Side-chain edits in a minibinder for CheD

The target was the bacterial protein CheD, a probable chemoreceptor glutamine deamidase: MPPGIVHTILGSCVAVCLYDPKNKMGGINHYMLPFWNGQGLPSPKYGNIAIEKLYEKLLQNGAEKSKIVSKVFGGGEVIQNMHSHFNIGQRNILVAKELLSELKVPILAQSTGGNLGRKIIFNSGTGEVVQRYVQQSIT

The starting design was a helical minibinder of 78 residues: SMSVKEILKEIKKWGKKLYDFILKYDDQGLFKTEEQRQEFKGYYEELKKAYKLLKEKGADDQLEWLLSDIDSMEEILN

In silico complex, binder last:
Amino acid sequence: MPPGIVHTILGSCVAVCLYDPKNKMGGINHYMLPFWNGQGLPSPKYGNIAIEKLYEKLLQNGAEKSKIVSKVFGGGEVIQNMHSHFNIGQRNILVAKELLSELKVPILAQSTGGNLGRKIIFNSGTGEVVQRYVQQSIT
Amino acid sequence: SMSVKEILKEIKKWGKKLYDFILKYDDQGLFKTEEQRQEFKGYYEELKKAYKLLKEKGADDQLEWLLSDIDSMEEILN
């Protein structure tokens, strides 16, 4: 695939950027459902499926397994005062970290959690990501 | 005739219901039944309605992140 520039805005979703600096190819996904546990239909909507498919696509396109690195963004708690230890953003972050560790893909940079949204710009040809925070949370 | 403050309370209410639904049921697969899908859809439609009202009042410094989450919920629904 030719390199491209991807713009995305993240609330509670997590985006995982994968990049092979040797072969200069990368990709990005995002997901809101943390983990497909085998029940129902598998879908890229789930973090573990989305990350695995992105990784497999890079390998199919010639990326070298040992060269792939990652950057992880998002997973904010953007609607505050829910008074729950349940946090979809934190679960999405955890899925990314656990799966990238299992795939032996190092995380070179991350900006996760908190209570603000994020705009990110990913260049799949260079692996560069530019991020800024957007808007305060609803309180 | 809703105020901005009342609209923000609606957004918080319906957002919480959607996030709680996801946290409760995502380990079972969304959706196992059409009744579950319709419950989620109902919350989603109310959130979209509140978002539209807030946008119409021009008092929504946080629209971009909320719209991003709404779009993600639409993907879950379909």
């Amino acid at each position: 695939m030719p390199p491209g520039i991807v713009h995305t805005i993240l609330g509670s979703c997590v985006a995982v950027c994968l990049y092979d600096p040797k072969n200069k190819m990368g990709g990005i996904n995002h997901y809101m459902l943390p983990f497909w546990n085998g029940q129902g239909l598998p879908s890229p909507k789930y973090g573990n499926i989305a990350i695995e498919k992105l990784y497999e696509k890079l390998l199919q396109n010639g990326a070298e397994k040992s060269k792939i690195v990652s950057k992880v963004f998002g997973g904010g708690e953007v609607i505050q005062n829910m008074h729950s230890h349940f946090n979809i953003g934190q679960r999405n972050i955890l899925v990314a970290k656990e799966l990238l560790s299992e795939l032996k893909v190092p995380i070179l940079a991350q900006s996760t959690g908190g209570n603000l949204g994020r705009k990110i710009i990913f260049n799949s040809g260079t692996g560069e990501v530019v991020q800024r925070y957007v808007q305060q949370s609803i309180t | 005739s809703m105020s901005v403050k009342e609209i923000l309370k609606e957004i918080k209410k319906w957002g919480k219901k959607l996030y709680d639904f996801i946290l409760k049921y995502d380990d079972q697969g969304l959706f196992k039944t059409e009744e579950q899908r319709q419950e989620f859809k109902g919350y989603y439609e109310e959130l979209k309605k509140a978002y539209k009202l807030l946008k119409e009042k021009g008092a929504d410094d946080q629209l971009e992140w909320l719209l991003s989450d709404i779009d993600s919920m639409e993907e879950i629904l379909n």

The site on CheD combined hydrophobic residues, including I9, M32, L33, I79, I88 and I138, with polar and charged ones such as S12, N37, K45 and R91. Much of it lay in loops, and the binder met it with helices 1 and 3 and a few loop residues. All structures and effects on binding described here were computed, and none has been tested in an experiment.

Each variant was made from the best design up to that point, called the reference, and compared with it.

1. E to Q at position 64 and S to W at position 68 were together disfavored by the calculation. In the reference, the binder's loop residue E64 formed a salt bridge with target K119, while S68 in helix 3 hydrogen-bonded to the backbone of target I9. The variant could not be placed reliably on CheD, so its contacts were unknown. Losing the charge or crowding a close backbone contact could each have been responsible.

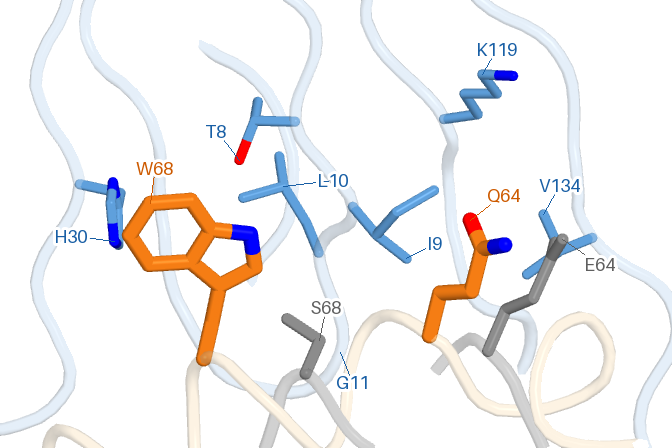
E to Q at position 64 and S to W at position 68, with old side chains in gray, new ones in orange and target residues, including I9, K119 and V134, in blue. In every panel, a dashed line is a polar contact in that particular model; the description keeps to bonds found in a majority of the models.

2. D to N at position 61 left predicted affinity about the same. Neither side chain made a lasting contact with CheD from this binder loop, which suggested that the negative charge contributed little. The starting design remained the reference.

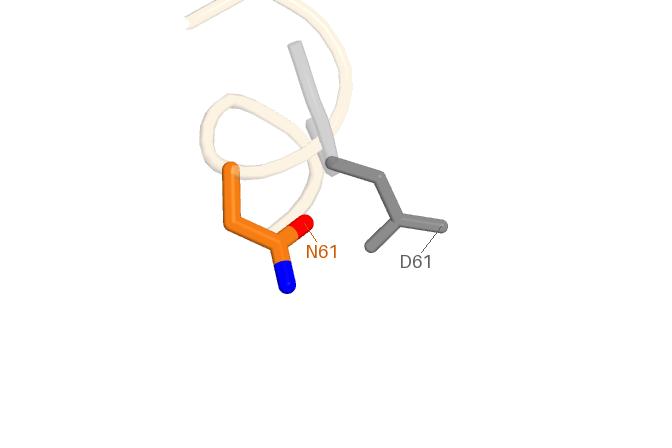
D to N at position 61, with the old binder laid onto the new pose and no target residue near enough to draw.

3. With D to T at position 61, the modelled interface neither improved nor deteriorated. Threonine introduced a branch next to the backbone, but like aspartate it found no consistent partner on the target.

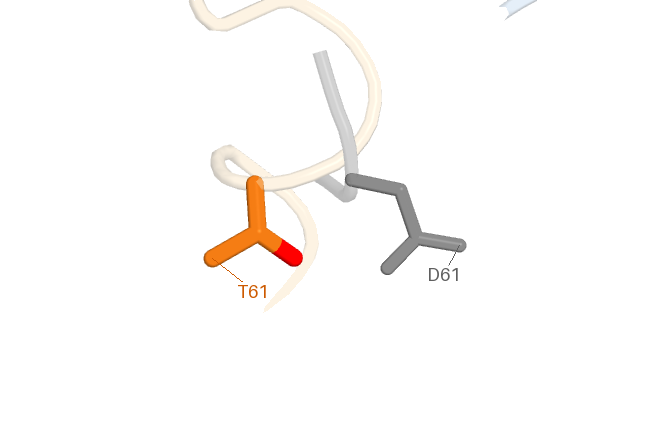
D to T at position 61, with the old binder superimposed on the new pose and the target too distant to show.

4. G to L at position 15 made no appreciable difference to the calculation. Glycine in helix 1 had only grazed target I79, whereas leucine rested against it. However, the binder's W65 lost its own contact with I79, so one hydrophobic contact may simply have replaced another.

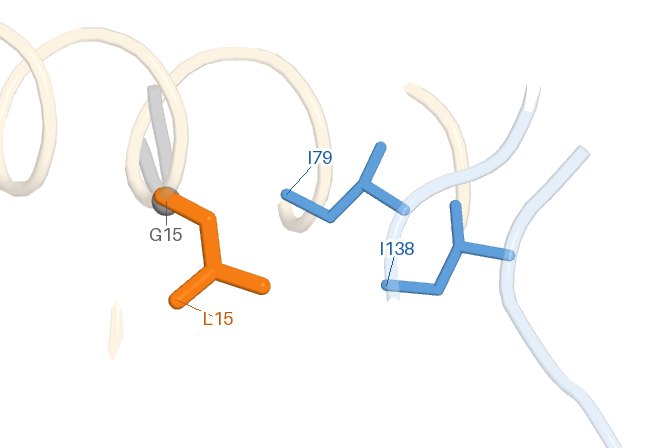
G to L at position 15, beside target I79 and I138.

5. L to A at position 8, combined with K to M at position 12, was expected to leave affinity much as it was. Both sat in helix 1. Alanine gave up leucine's contact with target I138, while methionine lay against target I79 as lysine had. Lysine has a long hydrocarbon stretch beneath its charge, which may explain why methionine could stand in for it.

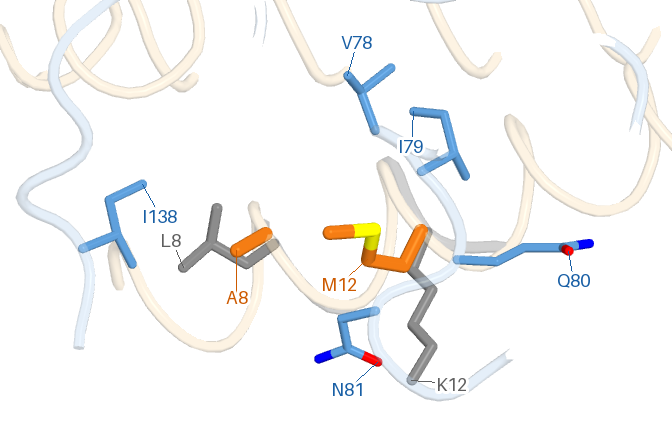
L to A at position 8 and K to M at position 12, with target I79, Q80 and I138.

6. I to L at position 76 was neutral in the calculation. Near the end of helix 3, isoleucine had touched target M32 and L33 and made a backbone hydrogen bond to target K45. Leucine kept L33 and leaned against K45, losing M32 and the hydrogen bond. The two isomers appeared to offer comparable ways of covering this patch.

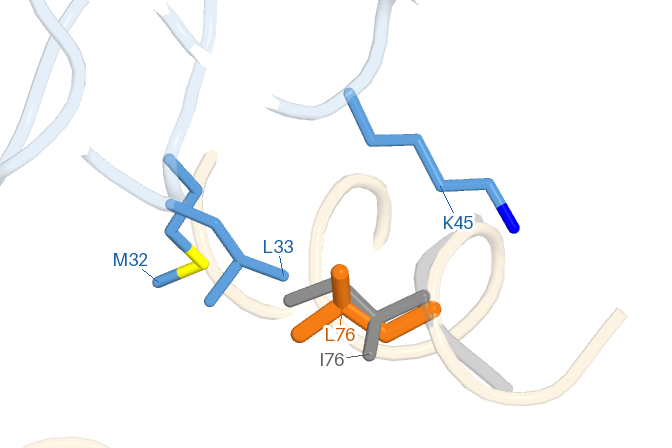
I to L at position 76, with target M32, L33 and K45.

7. D to V at position 26 was expected to enhance affinity greatly. Aspartate in helix 1 had formed a salt bridge with target R91. Valine instead settled against target L33 and P34, and the binder's neighboring D27 took over the bridge. The likely benefit was that a nonpolar side chain now met a nonpolar surface while the arginine still had an acidic partner. This variant became the reference.

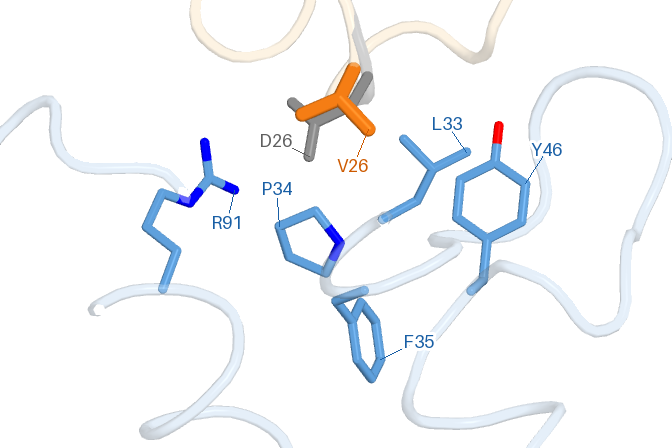
D to V at position 26, with target L33, P34 and R91.

8. After L to H at position 8, predicted affinity was essentially unchanged. Leucine only brushed target I138 in the new reference, and histidine did the same. Along with the earlier alanine variant, this suggested a tolerant position at the edge of the interface.

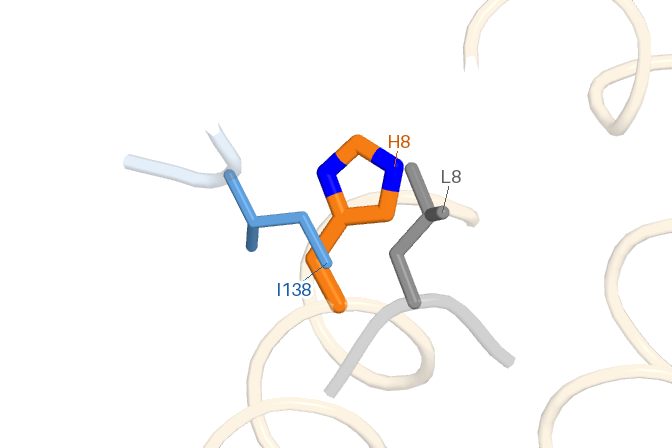
L to H at position 8, near target I138.

9. With L to P at position 67 and D to M at position 69, the modelled interface improved. Both lay in helix 3, where position 67 had no regular target partner before or after. Methionine kept aspartate's contact with target M32 but lost its hydrogen bonds to target S12, which bonded to the binder's Y19 instead. Removing a charge beside a hydrophobic surface may have helped, and proline usually strains a helix, but neither edit was tested alone. Both were carried forward.

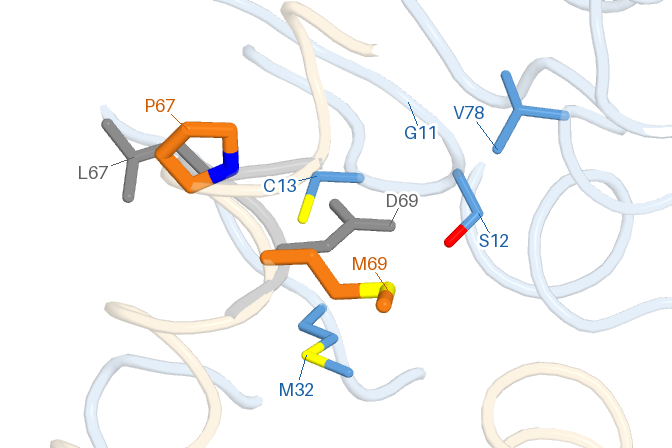
L to P at position 67 and D to M at position 69, with target S12, M32 and V78.

10. D to G at position 27 was expected to reduce affinity. The backbone hydrogen bond to target N37 survived, but the salt bridge to target R91 disappeared with the side chain. A new contact between the binder's L23 and that arginine apparently did not compensate. Glycine may also have loosened this end of helix 1.

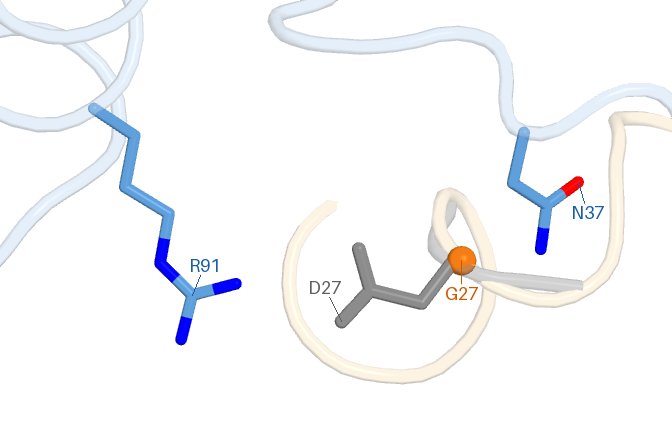
D to G at position 27, with target N37 and R91.

11. D to E at position 27 was disfavored by the calculation. Glutamate preserved both the backbone bond to target N37 and the salt bridge to target R91, so the contacts did not explain the result. Taken with the glycine variant, it suggested that this position needed aspartate's short reach as well as its charge.

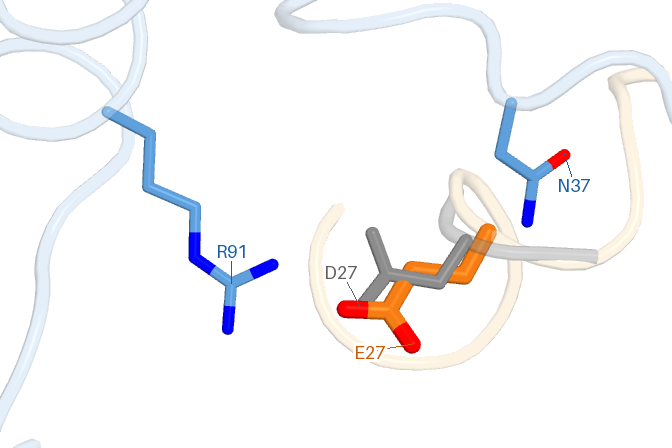
D to E at position 27, beside target N37 and R91.

12. When D to E at position 27 was paired with S to W at position 72, the modelled interface deteriorated sharply. Glutamate again kept aspartate's contacts. In helix 3, serine had touched target M32 and K45, whereas tryptophan lay across target M32 and L33. The binder's M73 lost its contact with M32, and its I76 lost L33. The large ring may have displaced its neighbors, adding to the cost seen with glutamate alone.

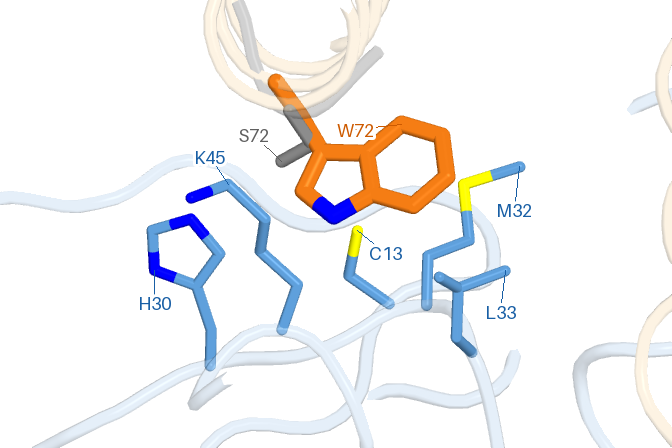
S to W at position 72, with target M32, L33 and K45.

13. M to F at position 73 was favored by the calculation. Both side chains reached target M32 from helix 3, and the more rigid aromatic ring may have made a better partner for that methionine. Contacts also shifted along helix 1, where the binder's K12 gained target I79 and a hydrogen bond to the backbone of target Q80, and its K16 met target M82. Some of the benefit may therefore have come from how the whole binder sat. This variant became the reference.

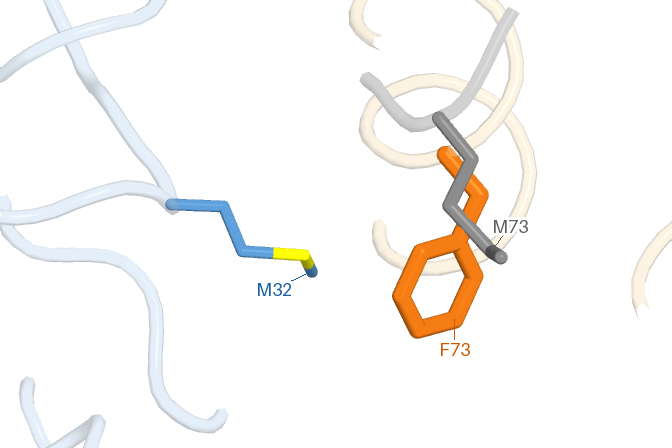
M to F at position 73, beside target M32.

14. I to Y at position 22 together with M to W at position 69 was expected to reduce affinity substantially. In helix 1, tyrosine kept target L33, lost I88, reached P34 and Y46, and hydrogen-bonded to the backbone of target F35. Tryptophan kept target I79 and added M32 and a hydrogen bond to S12. Meanwhile, the binder's Y19 lost its packing against target S12 and S84. The two larger residues may have disturbed an existing fit despite their new contacts, although their effects could not be separated.

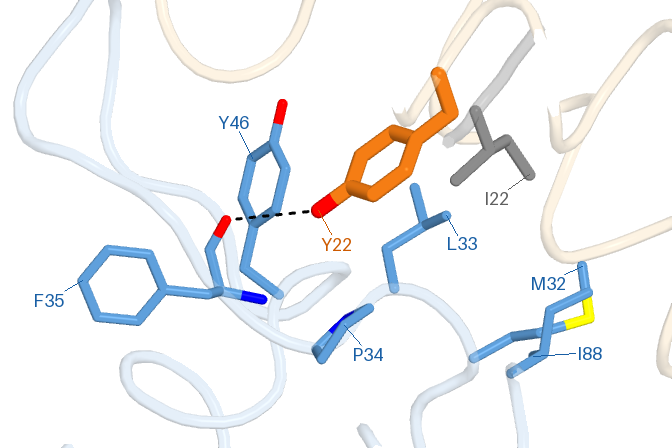
I to Y at position 22, with target L33, P34, F35, Y46 and I88.

15. L to I at position 23 caused the modelled interface to deteriorate. From helix 1, leucine had spanned S84, N87 and I88 on a helical stretch of the target. Isoleucine retained only I88, and the binder's D20 lost its backbone hydrogen bond to target S84. Moving the branch closer to the backbone probably gave a poorer fit, even with similar hydrophobicity.

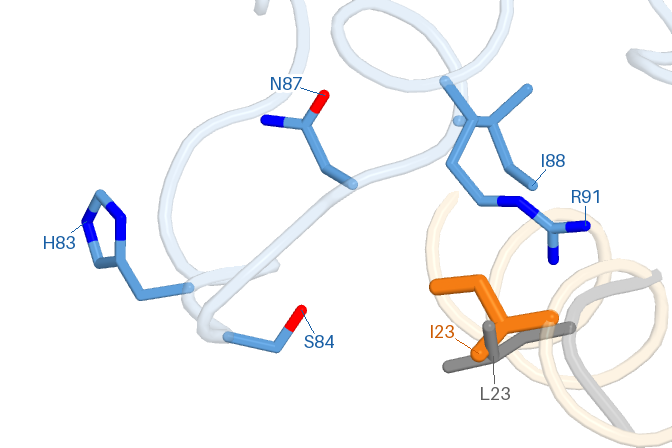
L to I at position 23, with target S84, N87 and I88.

16. L to P at position 30 and K to R at position 48 were strongly disfavored as a pair. The loop leucine had contacted target L33 and made backbone hydrogen bonds to target K45 and Y46. Proline merely rested against Y46, while position 48 in helix 2 had no persistent target contact in either form. Proline restricts the backbone and lacks an amide hydrogen, making it the likelier cause, though no variant isolated it.

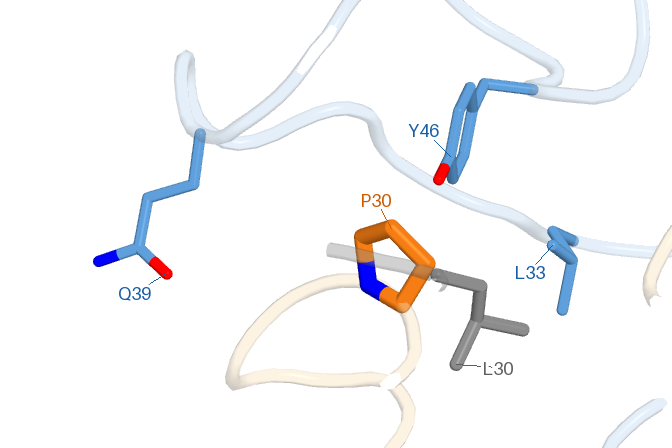
L to P at position 30, with target L33, Q39 and Y46.

17. D to L at position 61 had little effect on predicted affinity. In this reference, the loop aspartate made a backbone hydrogen bond to target Q136, which was absent with leucine. That bond appeared dispensable, in keeping with the earlier tolerance of asparagine and threonine. The edit was not kept.

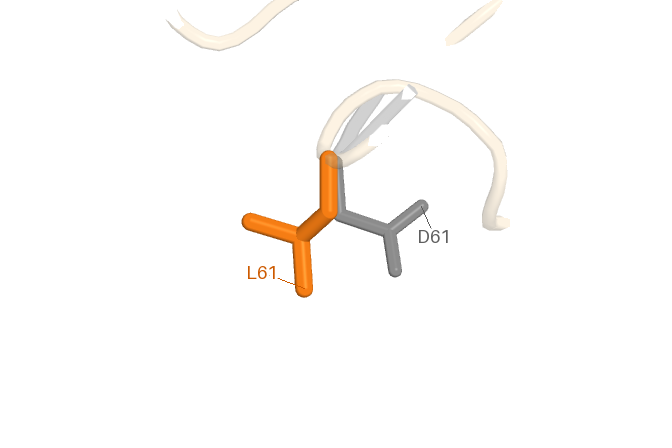
D to L at position 61, with no target residue close enough to appear.

18. L to N at position 23 was expected to reduce affinity. Like isoleucine, asparagine kept target I88 but lost S84 and N87. The binder's K12 also lost its contacts with target I79 and Q80. Since a polar and a nonpolar replacement both fell short, leucine's particular shape seemed to matter here.

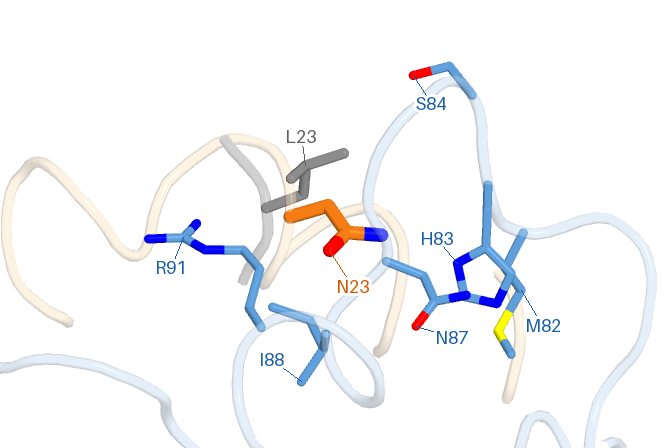
L to N at position 23, beside target S84, N87 and I88.

19. With K to E at position 16, the modelled interface deteriorated. Lysine in helix 1 had lain against target M82, whereas glutamate only skimmed the target loop from I79 to M82. The hydrogen bond from the binder's K12 to the backbone of target Q80 was also lost. Lysine had made no salt bridge, so the shorter hydrocarbon stretch may have mattered as much as the reversed charge.

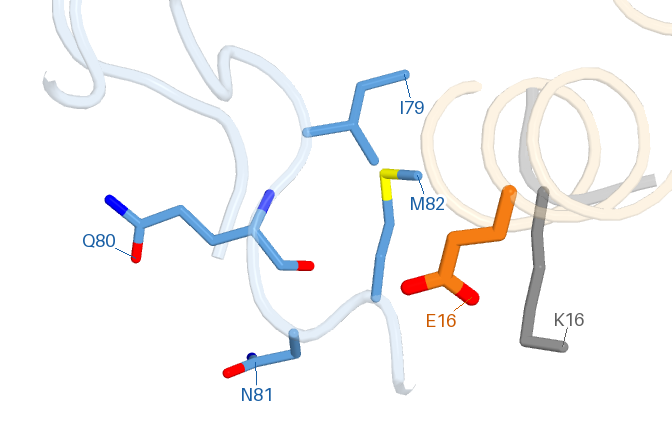
K to E at position 16, with target I79, Q80, N81 and M82.

The best design overall was variant 13: SMSVKEILKEIKKWGKKLYDFILKYVDQGLFKTEEQRQEFKGYYEELKKAYKLLKEKGADDQLEWLPSMIDSFEEILN

It carried D to V at position 26, L to P at position 67, D to M at position 69 and M to F at position 73. The calculation favored it strongly over the start, and its interface was predicted with confidence.

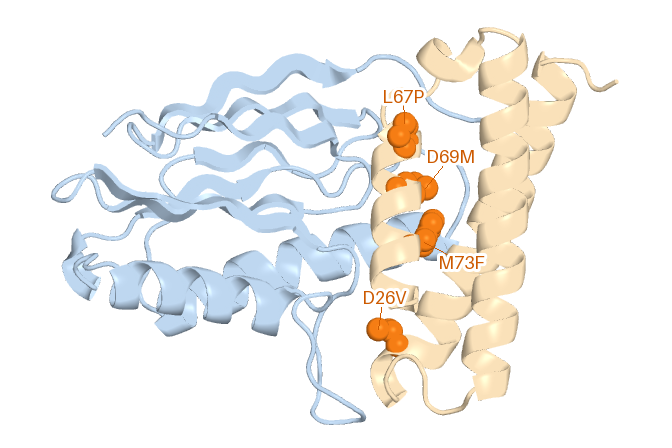
The final complex, with CheD in pale blue, the binder in pale orange and the side chains that differ from the start as orange spheres.

Overall, the predictions favored a binder that covered target M32 and L33 with well-fitted hydrophobic side chains. In the best design these were I22, V26, L30, F73 and I76, with single edits directly supporting valine at 26 and phenylalanine at 73. Methionine at 69 met target I79, but its advantage was seen only alongside proline at 67. Around this patch, the calculation preferred leucine at 23 against target S84, N87 and I88, aspartate at 27 opposite target R91, and lysine at 16 against target M82.

The binder's aromatic Y19 and W65 also made broad contacts, the first around target S12, M32 and I88 and the second around target V78, I79 and I138, although neither was varied. Binder positions 8, 15 and 61 tolerated the replacements tried.

The predictions argued against replacing the binder's L23 or D27 even with close chemical relatives, and against glutamate at 16. They also disfavored variants with bulky aromatics at 22, 68, 69 or 72, or proline at 30, though each of those came with a second edit. On this modelled surface, a side chain generally did best when it suited its own patch and left its neighbors room to make their contacts.